How does a small protein grip a surface where greasy side chains sit beside bare backbone and scattered charges? This site, on a DUF2620 family protein from Erysipelotrichaceae, mixes methionines, leucines and a proline with glycine-containing loops, aspartates and a lysine.

The target sequence is: MLKIECCGLTALQTKQIIEKKFPGLVETSLDPDMIAARKVKSGDVDFYLGSCMTGGGGSIATAIMVLGYGNCLTVSKQGNCPNEKQIRHLIYSGNHKAFGYVKTHTEQVVPALVQALIDKSEGKPE

The starting design, a helical minibinder of 79 residues, is: SMQRELIHAFEVMLESYELFLENYNVPDKARAYVIDLKQLFKDFKEDARNYFTDEEVAAIDGKYSDRVARILRRLRAKV

The predicted pose of the binder on its target:
């Protein structure tokens, strides 16, 4: 069971989407950004999902400061929301622990992002 | 209840800004947090109208306005 911290502007929406679409597959948490990022760094939690106005702002910036740039990925930016296949490719192409996305892309990004994380954790091919 | 979940999520997010202020002095990141916090409080009050009466939303606004203002003032001082 994956453990995911839901952070940023749409953290509650992210949590609710995950609970509805992936019951029994993901354990979600709402913690302050600093605490969430530290839990990911220690391995107590698997992933950090942070929504911002621009995709590269507040919440993902905290993750970057704690985890380092190489462990963090901006999934979407204003004016550029990737589709499910593009998100899947991003997840399979790296081993990032924290993901940033634009608040208005939450419903498009979160299902695809979490599905890719689950499938990859189960050893499924891209 | 959605009322309790909405309030809890908002308070967790406010704590994010307060912990950022206490643990980091990174001027370049403070601007992003100002933008996000302003939007957060606006979105929170709008979402609250779906679950609370107008009188309750006014009370929520009054309860959190000073805390939000203090966080914004401190963030702007780092920019």
């Amino acid at each position: 069971m994956l453990k995911i911290e839901c952070c940023g502007l749409t953290a509650l929406q992210t949590k609710q989407i995950i609970e509805k679409k992936f019951p029994g597959l993901v354990e979600t948490s709402l913690d302050p950004d600093m605490i969430a990022a530290r839990k990911v760094k220690s391995g107590d939690v698997d992933f950090y999902l942070g929504s911002c106005m621009t995709g590269g702002g507040g919440s993902i910036a905290t993750a970057i400061m704690v985890l380092g740039y190489g462990n963090c990925l901006t999934v979407s930016k204003q004016g550029n929301c990737p589709n499910e296949k593009q998100i899947r490719h991003l997840i399979y192409s790296g081993n990032h622990k924290a993901f940033g996305y634009v608040k208005t892309h939450t419903e498009q990004v979160v299902p695809a992002l979490v599905q890719a994380l689950i499938d990859k954790s189960e050893g499924k091919p891209e | 209840s959605m009322q309790r979940e909405l309030i809890h999520a908002f308070e967790v997010m406010l704590e994010s800004y307060e912990l950022f202020l206490e643990n980091y002095n990174v001027p370049d990141k403070a601007r992003a947090y100002v933008i996000d916090l302003k939007q957060l409080f606006k979105d929170f009050k709008e979402d609250a109208r779906n679950y609370f009466t107008d009188e309750e939303v006014a009370a929520i606004d009054g309860k959190y306005s000073d805390r939000v203002a203090r966080i914004l003032r401190r963030l702007r001082a780092k920019v």

All structures and effects on binding here are a computational model's plausible guesses, not measurements. Each design mutates the template, meaning the best binder so far, and is compared with it. The starting design is the first template.

Problem: Binder Tyr33, in helix 2, rests against target Gly58 and hydrogen-bonds to it and to Thr62. Is Tyr33 to Asn expected to increase affinity?

Solution: No; a large decrease is expected. Asn33 keeps no steady contact, and the binder sits differently. Asparagine is probably too short to replace the ring.

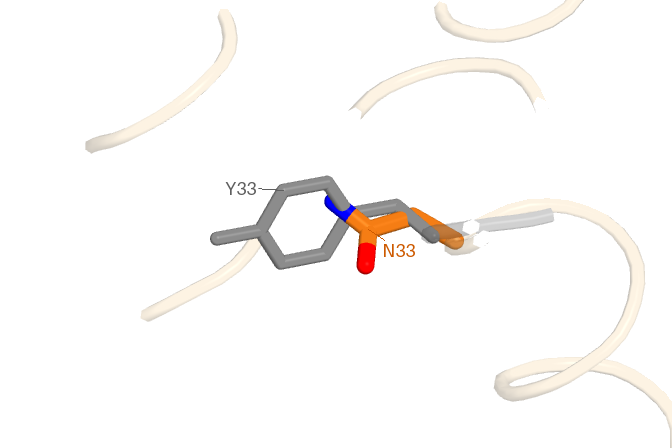
Tyr33 to Asn, with the old side chain gray and the new one orange; target residues, blue in other close-ups, are too distant to draw. Throughout, dashed lines are the polar contacts of just the one model drawn; the description keeps to bonds found in a majority of the models.

Problem: Binder Glu15, in helix 1, lies against target Pro32. Does Glu15 to Val render the modelled binder less effective?

Solution: Yes, far less effective in the prediction, with no reliable placement on the target. Valine branches close to the backbone and may weaken the helix.

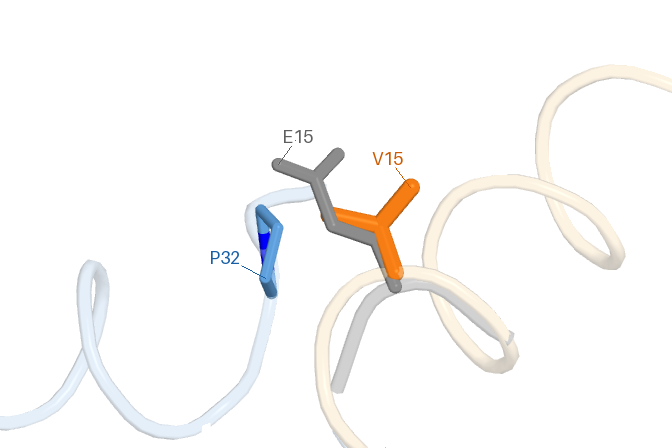
Glu15 to Val beside target Pro32.

Problem: In the binder's loop, Tyr24 touches target Met34 and Met65, and Val26 also touches Met65. With Tyr24 to Phe and Val26 to Asn, is predicted binding tighter than the template's?

Solution: No; it is predicted to be much weaker, with no clear bound arrangement. A polar asparagine may suit the methionine poorly, but neither mutation is tested alone.

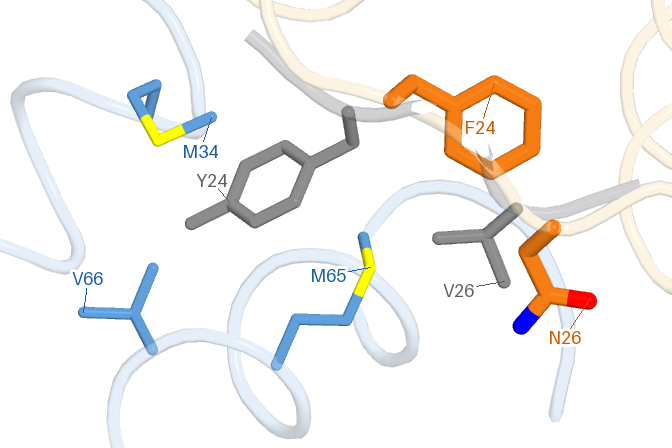
Tyr24 to Phe and Val26 to Asn near target Met34, Met65 and Val66.

Problem: Binder Ala9, in helix 1, meets target Leu12. Would Ala9 to Lys leave computed binding unaffected?

Solution: No, computed binding drops. The binder shifts, and Lys9 meets target Met65 instead. A long, charged side chain presumably fits badly beside the leucine.

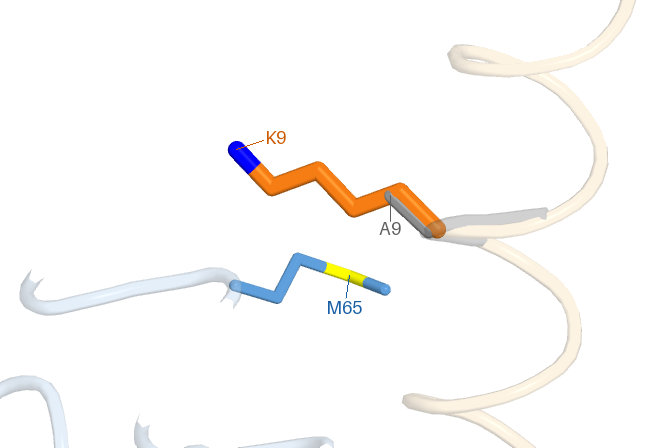
Ala9 to Lys with target Met65.

Problem: In binder helix 2, Gln39 touches target Met53 and Lys103, while Leu40 touches target Leu9. Are Gln39 to Asn and Leu40 to Arg expected to increase affinity?

Solution: No; a large decrease is expected, and the binder finds no convincing position. Charge at a leucine contact is a plausible cause, though the shorter amide may also contribute.

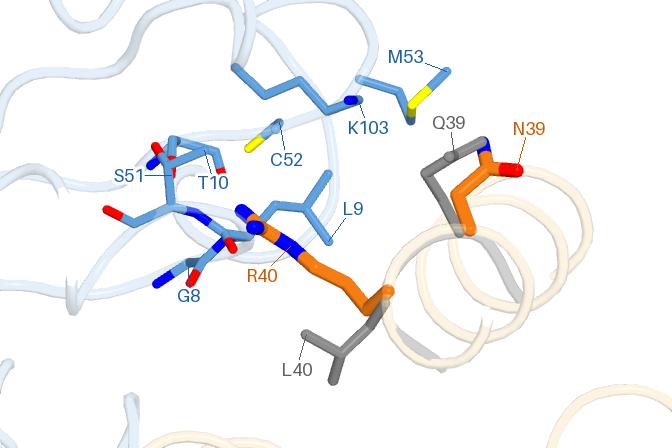
Gln39 to Asn and Leu40 to Arg around target Leu9, Met53 and Lys103.

Problem: Binder Met13, in helix 1, lies against target Gly8. Does Met13 to Gln render the modelled binder less effective?

Solution: No, it is predicted to be far more effective, and this design becomes the template. Gln13 keeps the contact and adds a hydrogen bond to the Gly8 backbone. Glycine leaves its backbone accessible, which likely rewards a polar group with roughly methionine's reach.

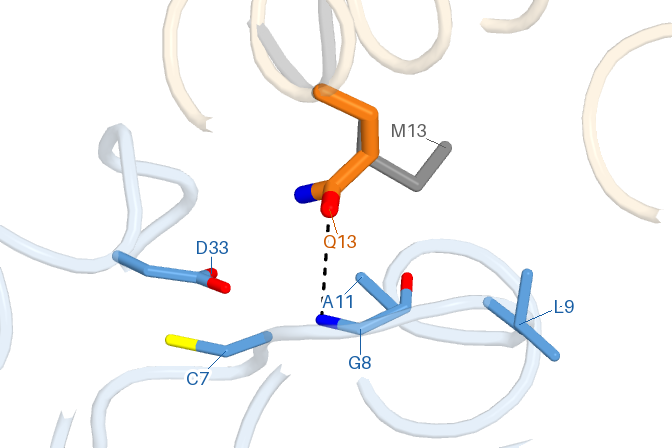
Met13 to Gln near target Cys7, Gly8 and Leu9.

Problem: Binder Tyr24 touches target Met34 and Met65, and binder Tyr33 hydrogen-bonds to target Gly58 and Thr62. With Tyr24 to Phe and Tyr33 to Phe, is predicted binding tighter?

Solution: Yes, it is predicted to be tighter, and both mutations enter the template. Phe24 keeps both methionines, while Phe33 gives up the hydrogen bonds and lies against target Gly58 and Ala61. Binder Val26 picks up contact with target Met65, although binder Gln13 loses its backbone bond and binder Ala32 leaves target Gly57. The rings seem to matter more than their hydroxyls, but the credit cannot be divided.

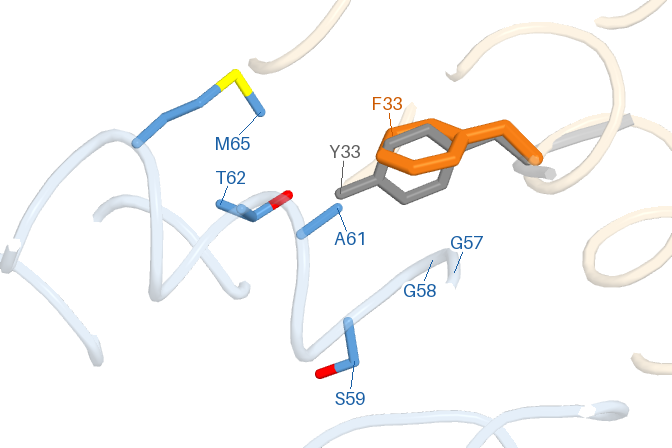
Tyr33 to Phe among target Gly58, Ala61 and Thr62.

Problem: Binder Ser16, in helix 1, hydrogen-bonds to the backbone and side chain of target Asp33. Would Ser16 to Phe leave computed binding unaffected?

Solution: No, computed binding drops sharply, and the docking becomes uncertain. Phenylalanine cannot supply those bonds and probably crowds the space.

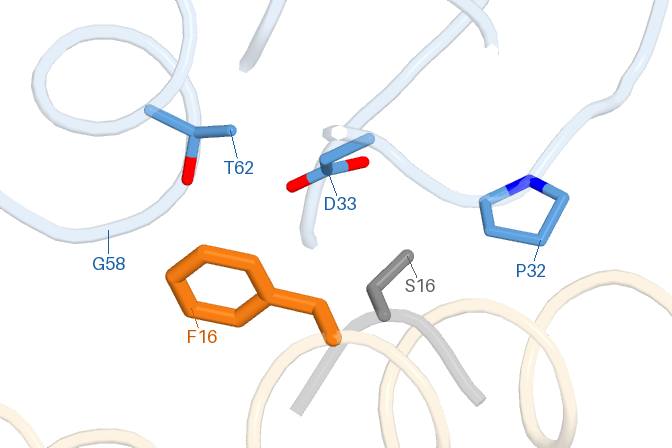
Ser16 to Phe near target Pro32 and Asp33.

Problem: Binder Glu15 still touches target Pro32. Is Glu15 to His expected to increase affinity?

Solution: No; little change is expected, so the template stays. His15 keeps the proline contact. Binder Gln13 regains its bond to target Gly8 and touches Ala11, and binder Asp36 bonds to the target's Gly58 backbone, all without evident benefit. Negative charge at position 15 appears dispensable.

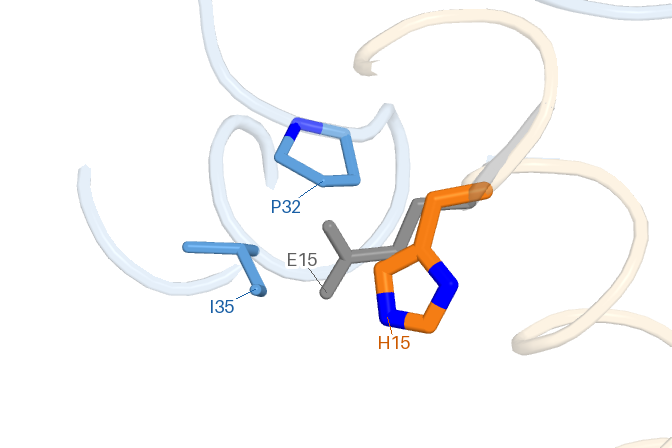
Glu15 to His beside target Pro32 and Ile35.

Problem: Binder Asp36, in helix 2, touches target Leu9 and Cys52 and hydrogen-bonds to the Met53 backbone. Does Asp36 to Trp render the modelled binder less effective?

Solution: Yes, far less effective by prediction, and no dependable complex emerges. The bulky ring likely overfills the space while removing a hydrogen-bond acceptor.

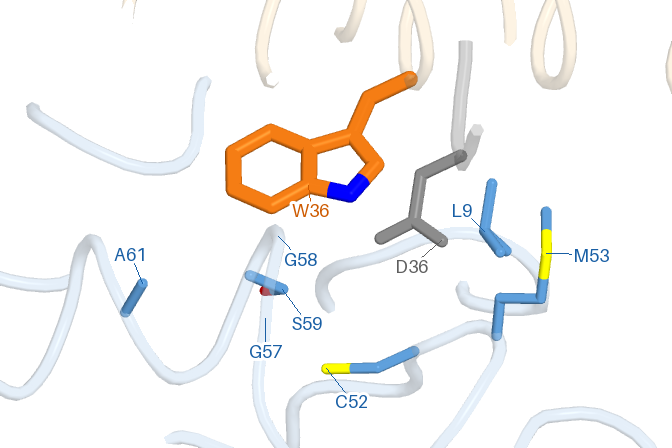
Asp36 to Trp among target Leu9, Cys52 and Met53.

Problem: Binder Glu15 touches target Pro32, and binder Asp43, in helix 2, forms a salt bridge with target Lys103. With Glu15 to Asp and Asp43 to Leu, is predicted binding tighter?

Solution: No; predicted binding is weaker. Both positions still touch their partners, but the salt bridge is gone. Binder Asp36 trades its contact with target Cys52 for a bond to the Gly58 backbone. The lost charge pair or aspartate's poorer helix preference could be responsible.

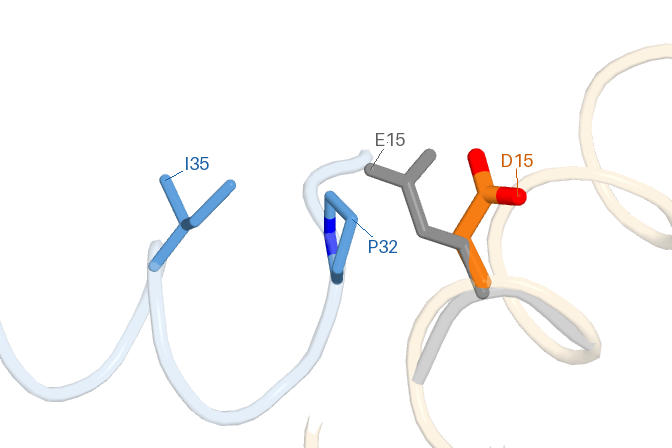
Glu15 to Asp beside target Pro32 and Ile35.

Problem: Binder Gly62, in helix 3, has no lasting contact with the target. Would Gly62 to Ala leave computed binding unaffected?

Solution: Yes, computed binding is essentially unaffected, and the template keeps glycine. Ala62 makes no lasting contact either, which probably explains the indifference.

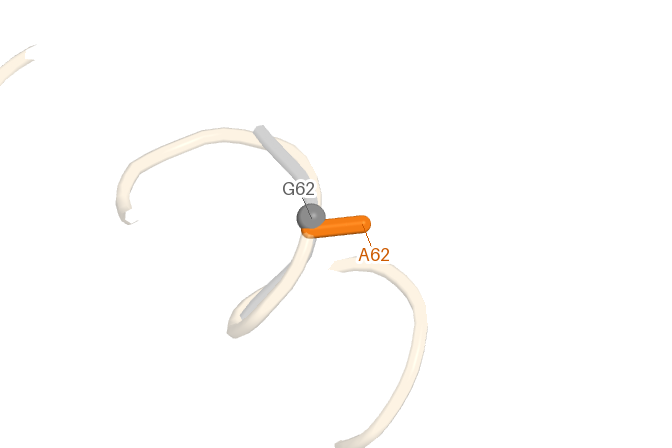
Gly62 to Ala, with no target residue near enough to draw.

Problem: Binder Phe24 rests against target Met34 and Met65. Is Phe24 to Trp expected to increase affinity?

Solution: No; about the same affinity is expected, and Phe24 stays. Trp24 keeps only the Met65 contact. This loop position seems to accommodate a larger ring without profiting from it.

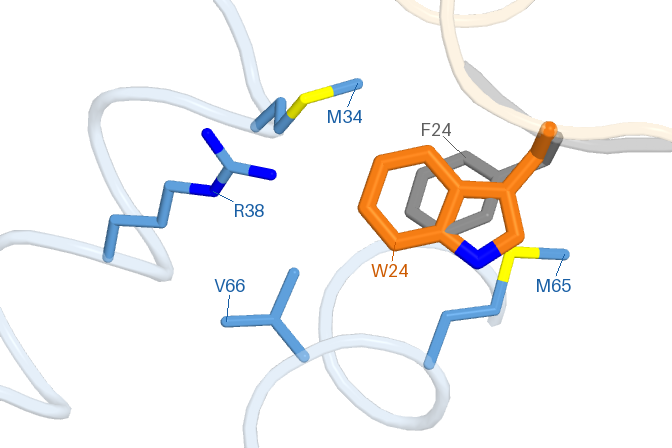
Phe24 to Trp near target Met34, Arg38, Met65 and Val66.

Problem: Binder Leu6, in helix 1, touches target Leu12, and binder Asp43 pairs with target Lys103. Do Leu6 to Asn and Asp43 to Trp render the modelled binder less effective?

Solution: Yes, it is predicted to be far less effective. Asn6 only grazes Leu12, and Trp43 merely brushes target Leu9, Gln13 and Lys103. A weakened nonpolar contact and a lost salt bridge may both contribute.

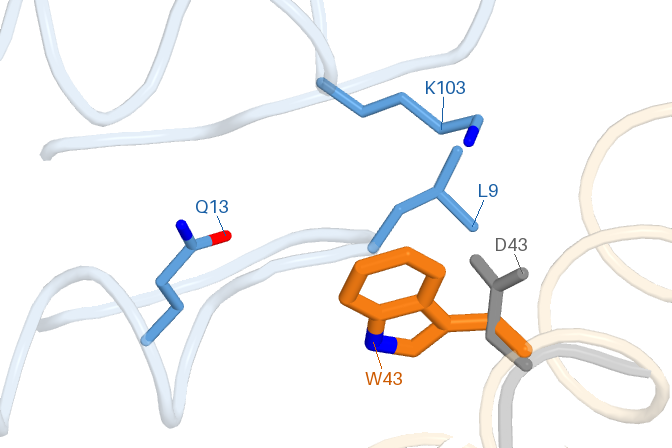
Asp43 to Trp near target Leu9, Gln13 and Lys103.

Problem: Binder Glu5, early in helix 1, also touches target Leu12. Is the Glu5 to Phe variant predicted to bind more tightly than the template?

Solution: No; predicted binding is much weaker, with no trustworthy placement. The contacts do not explain this, since phenylalanine would ordinarily suit a leucine.

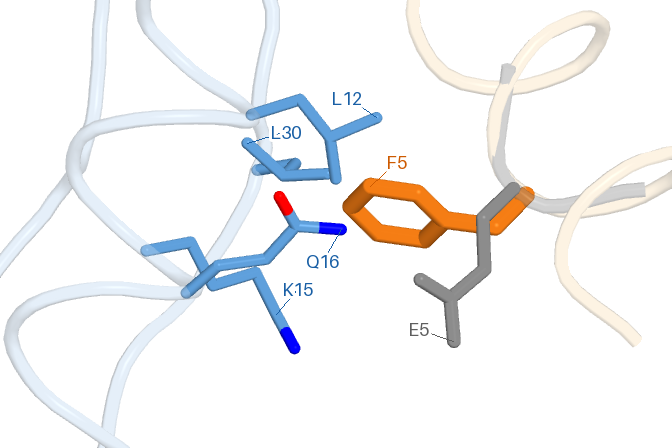
Glu5 to Phe near target Leu12, Lys15, Gln16 and Leu30.

Problem: Binder Lys29, in helix 2, leans on target Ala61. Would Lys29 to Ala leave computed binding unaffected?

Solution: No, computed binding rises, and this design becomes the template. Ala29 scarcely reaches Ala61. Binder Ala32 regains target Gly57, while binder Phe33 loses Ala61. Removing a long, charged side chain may let the helix settle against the glycine loop.

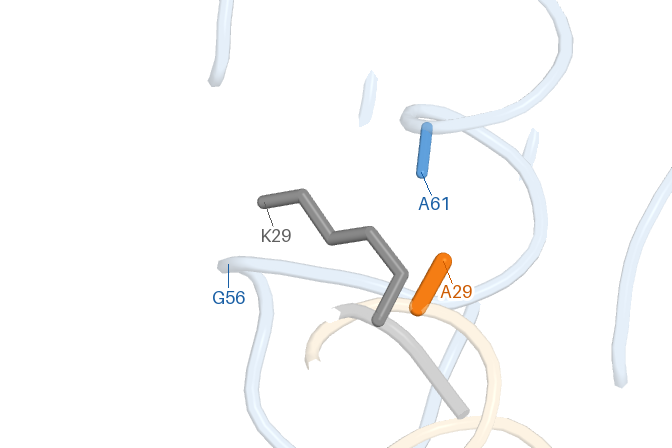
Lys29 to Ala beside target Gly56 and Ala61.

Problem: Binder Phe33 now covers target Gly58 and Ser59. Is Phe33 to Ala expected to increase affinity?

Solution: No; a large decrease is expected, and the binder's position becomes unclear. As with asparagine here, a small side chain probably cannot replace a flat ring against the target's backbone.

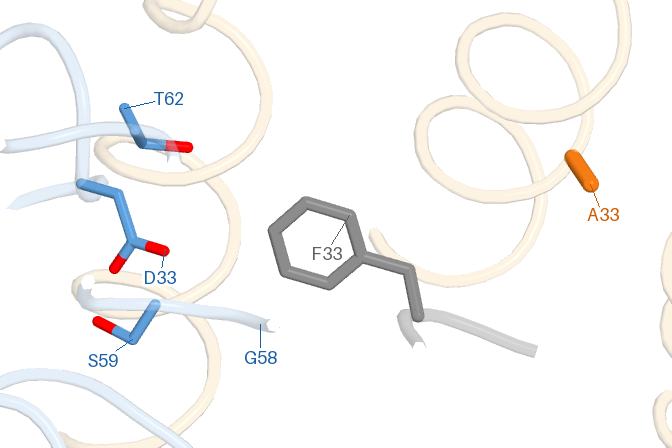
Phe33 to Ala among target Asp33, Gly58, Ser59 and Thr62.

Problem: Binder Leu19, in helix 1, touches target Pro32, Met34 and Ile35. Does Leu19 to Asp render the modelled binder less effective?

Solution: No; it is predicted to be about equally effective, and the template stays. Asp19 retains only Met34. The contacts leave it unclear why this costs so little.

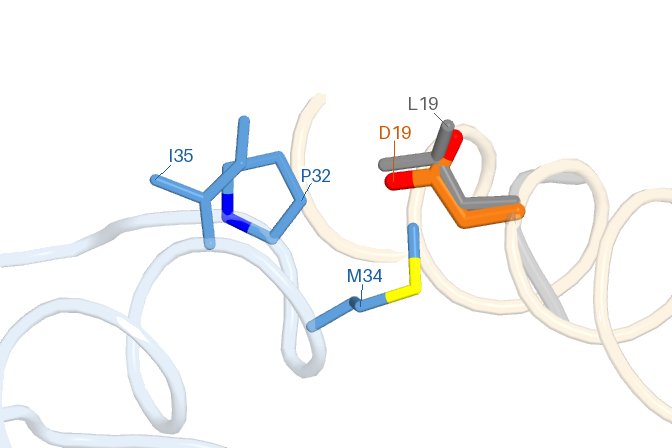
Leu19 to Asp beside target Pro32, Met34 and Ile35.

The best design overall carries Met13 to Gln, Tyr24 to Phe, Lys29 to Ala and Tyr33 to Phe, and is predicted to bind far better than the start.

Its sequence is: SMQRELIHAFEVQLESYELFLENFNVPDAARAFVIDLKQLFKDFKEDARNYFTDEEVAAIDGKYSDRVARILRRLRAKV

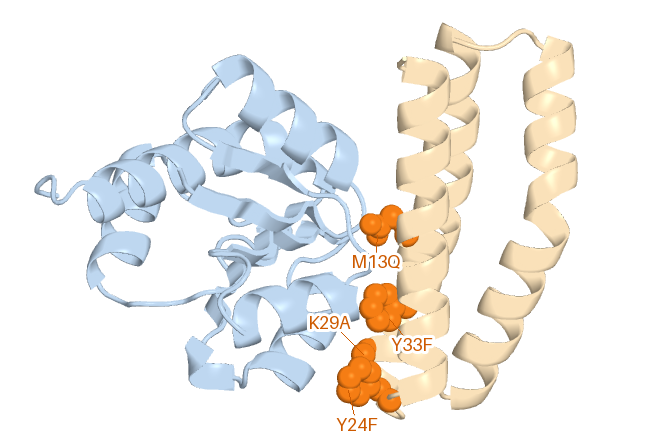
The final complex, with the target pale blue, the binder pale orange and side chains that differ from the start as orange spheres.

What does this target want from a binder? The predictions favor two helices and their connecting loop, with compact polar groups facing target backbone: binder Gln13 at target Gly8, Ser16 at target Asp33 and Asp36 at target Met53. They favor an aromatic ring at binder position 33, over target Gly58, and a small residue at 29. Paired mutations suggest, less firmly, keeping binder Leu6, Val26 and Leu40 nonpolar and Asp43 opposite target Lys103. Phenylalanine or tryptophan serves at binder position 24, and position 19 tolerates aspartate.

The predictions disfavor large rings at binder positions 5, 16 and 36, lysine at 9, valine at 15 and small side chains at 33.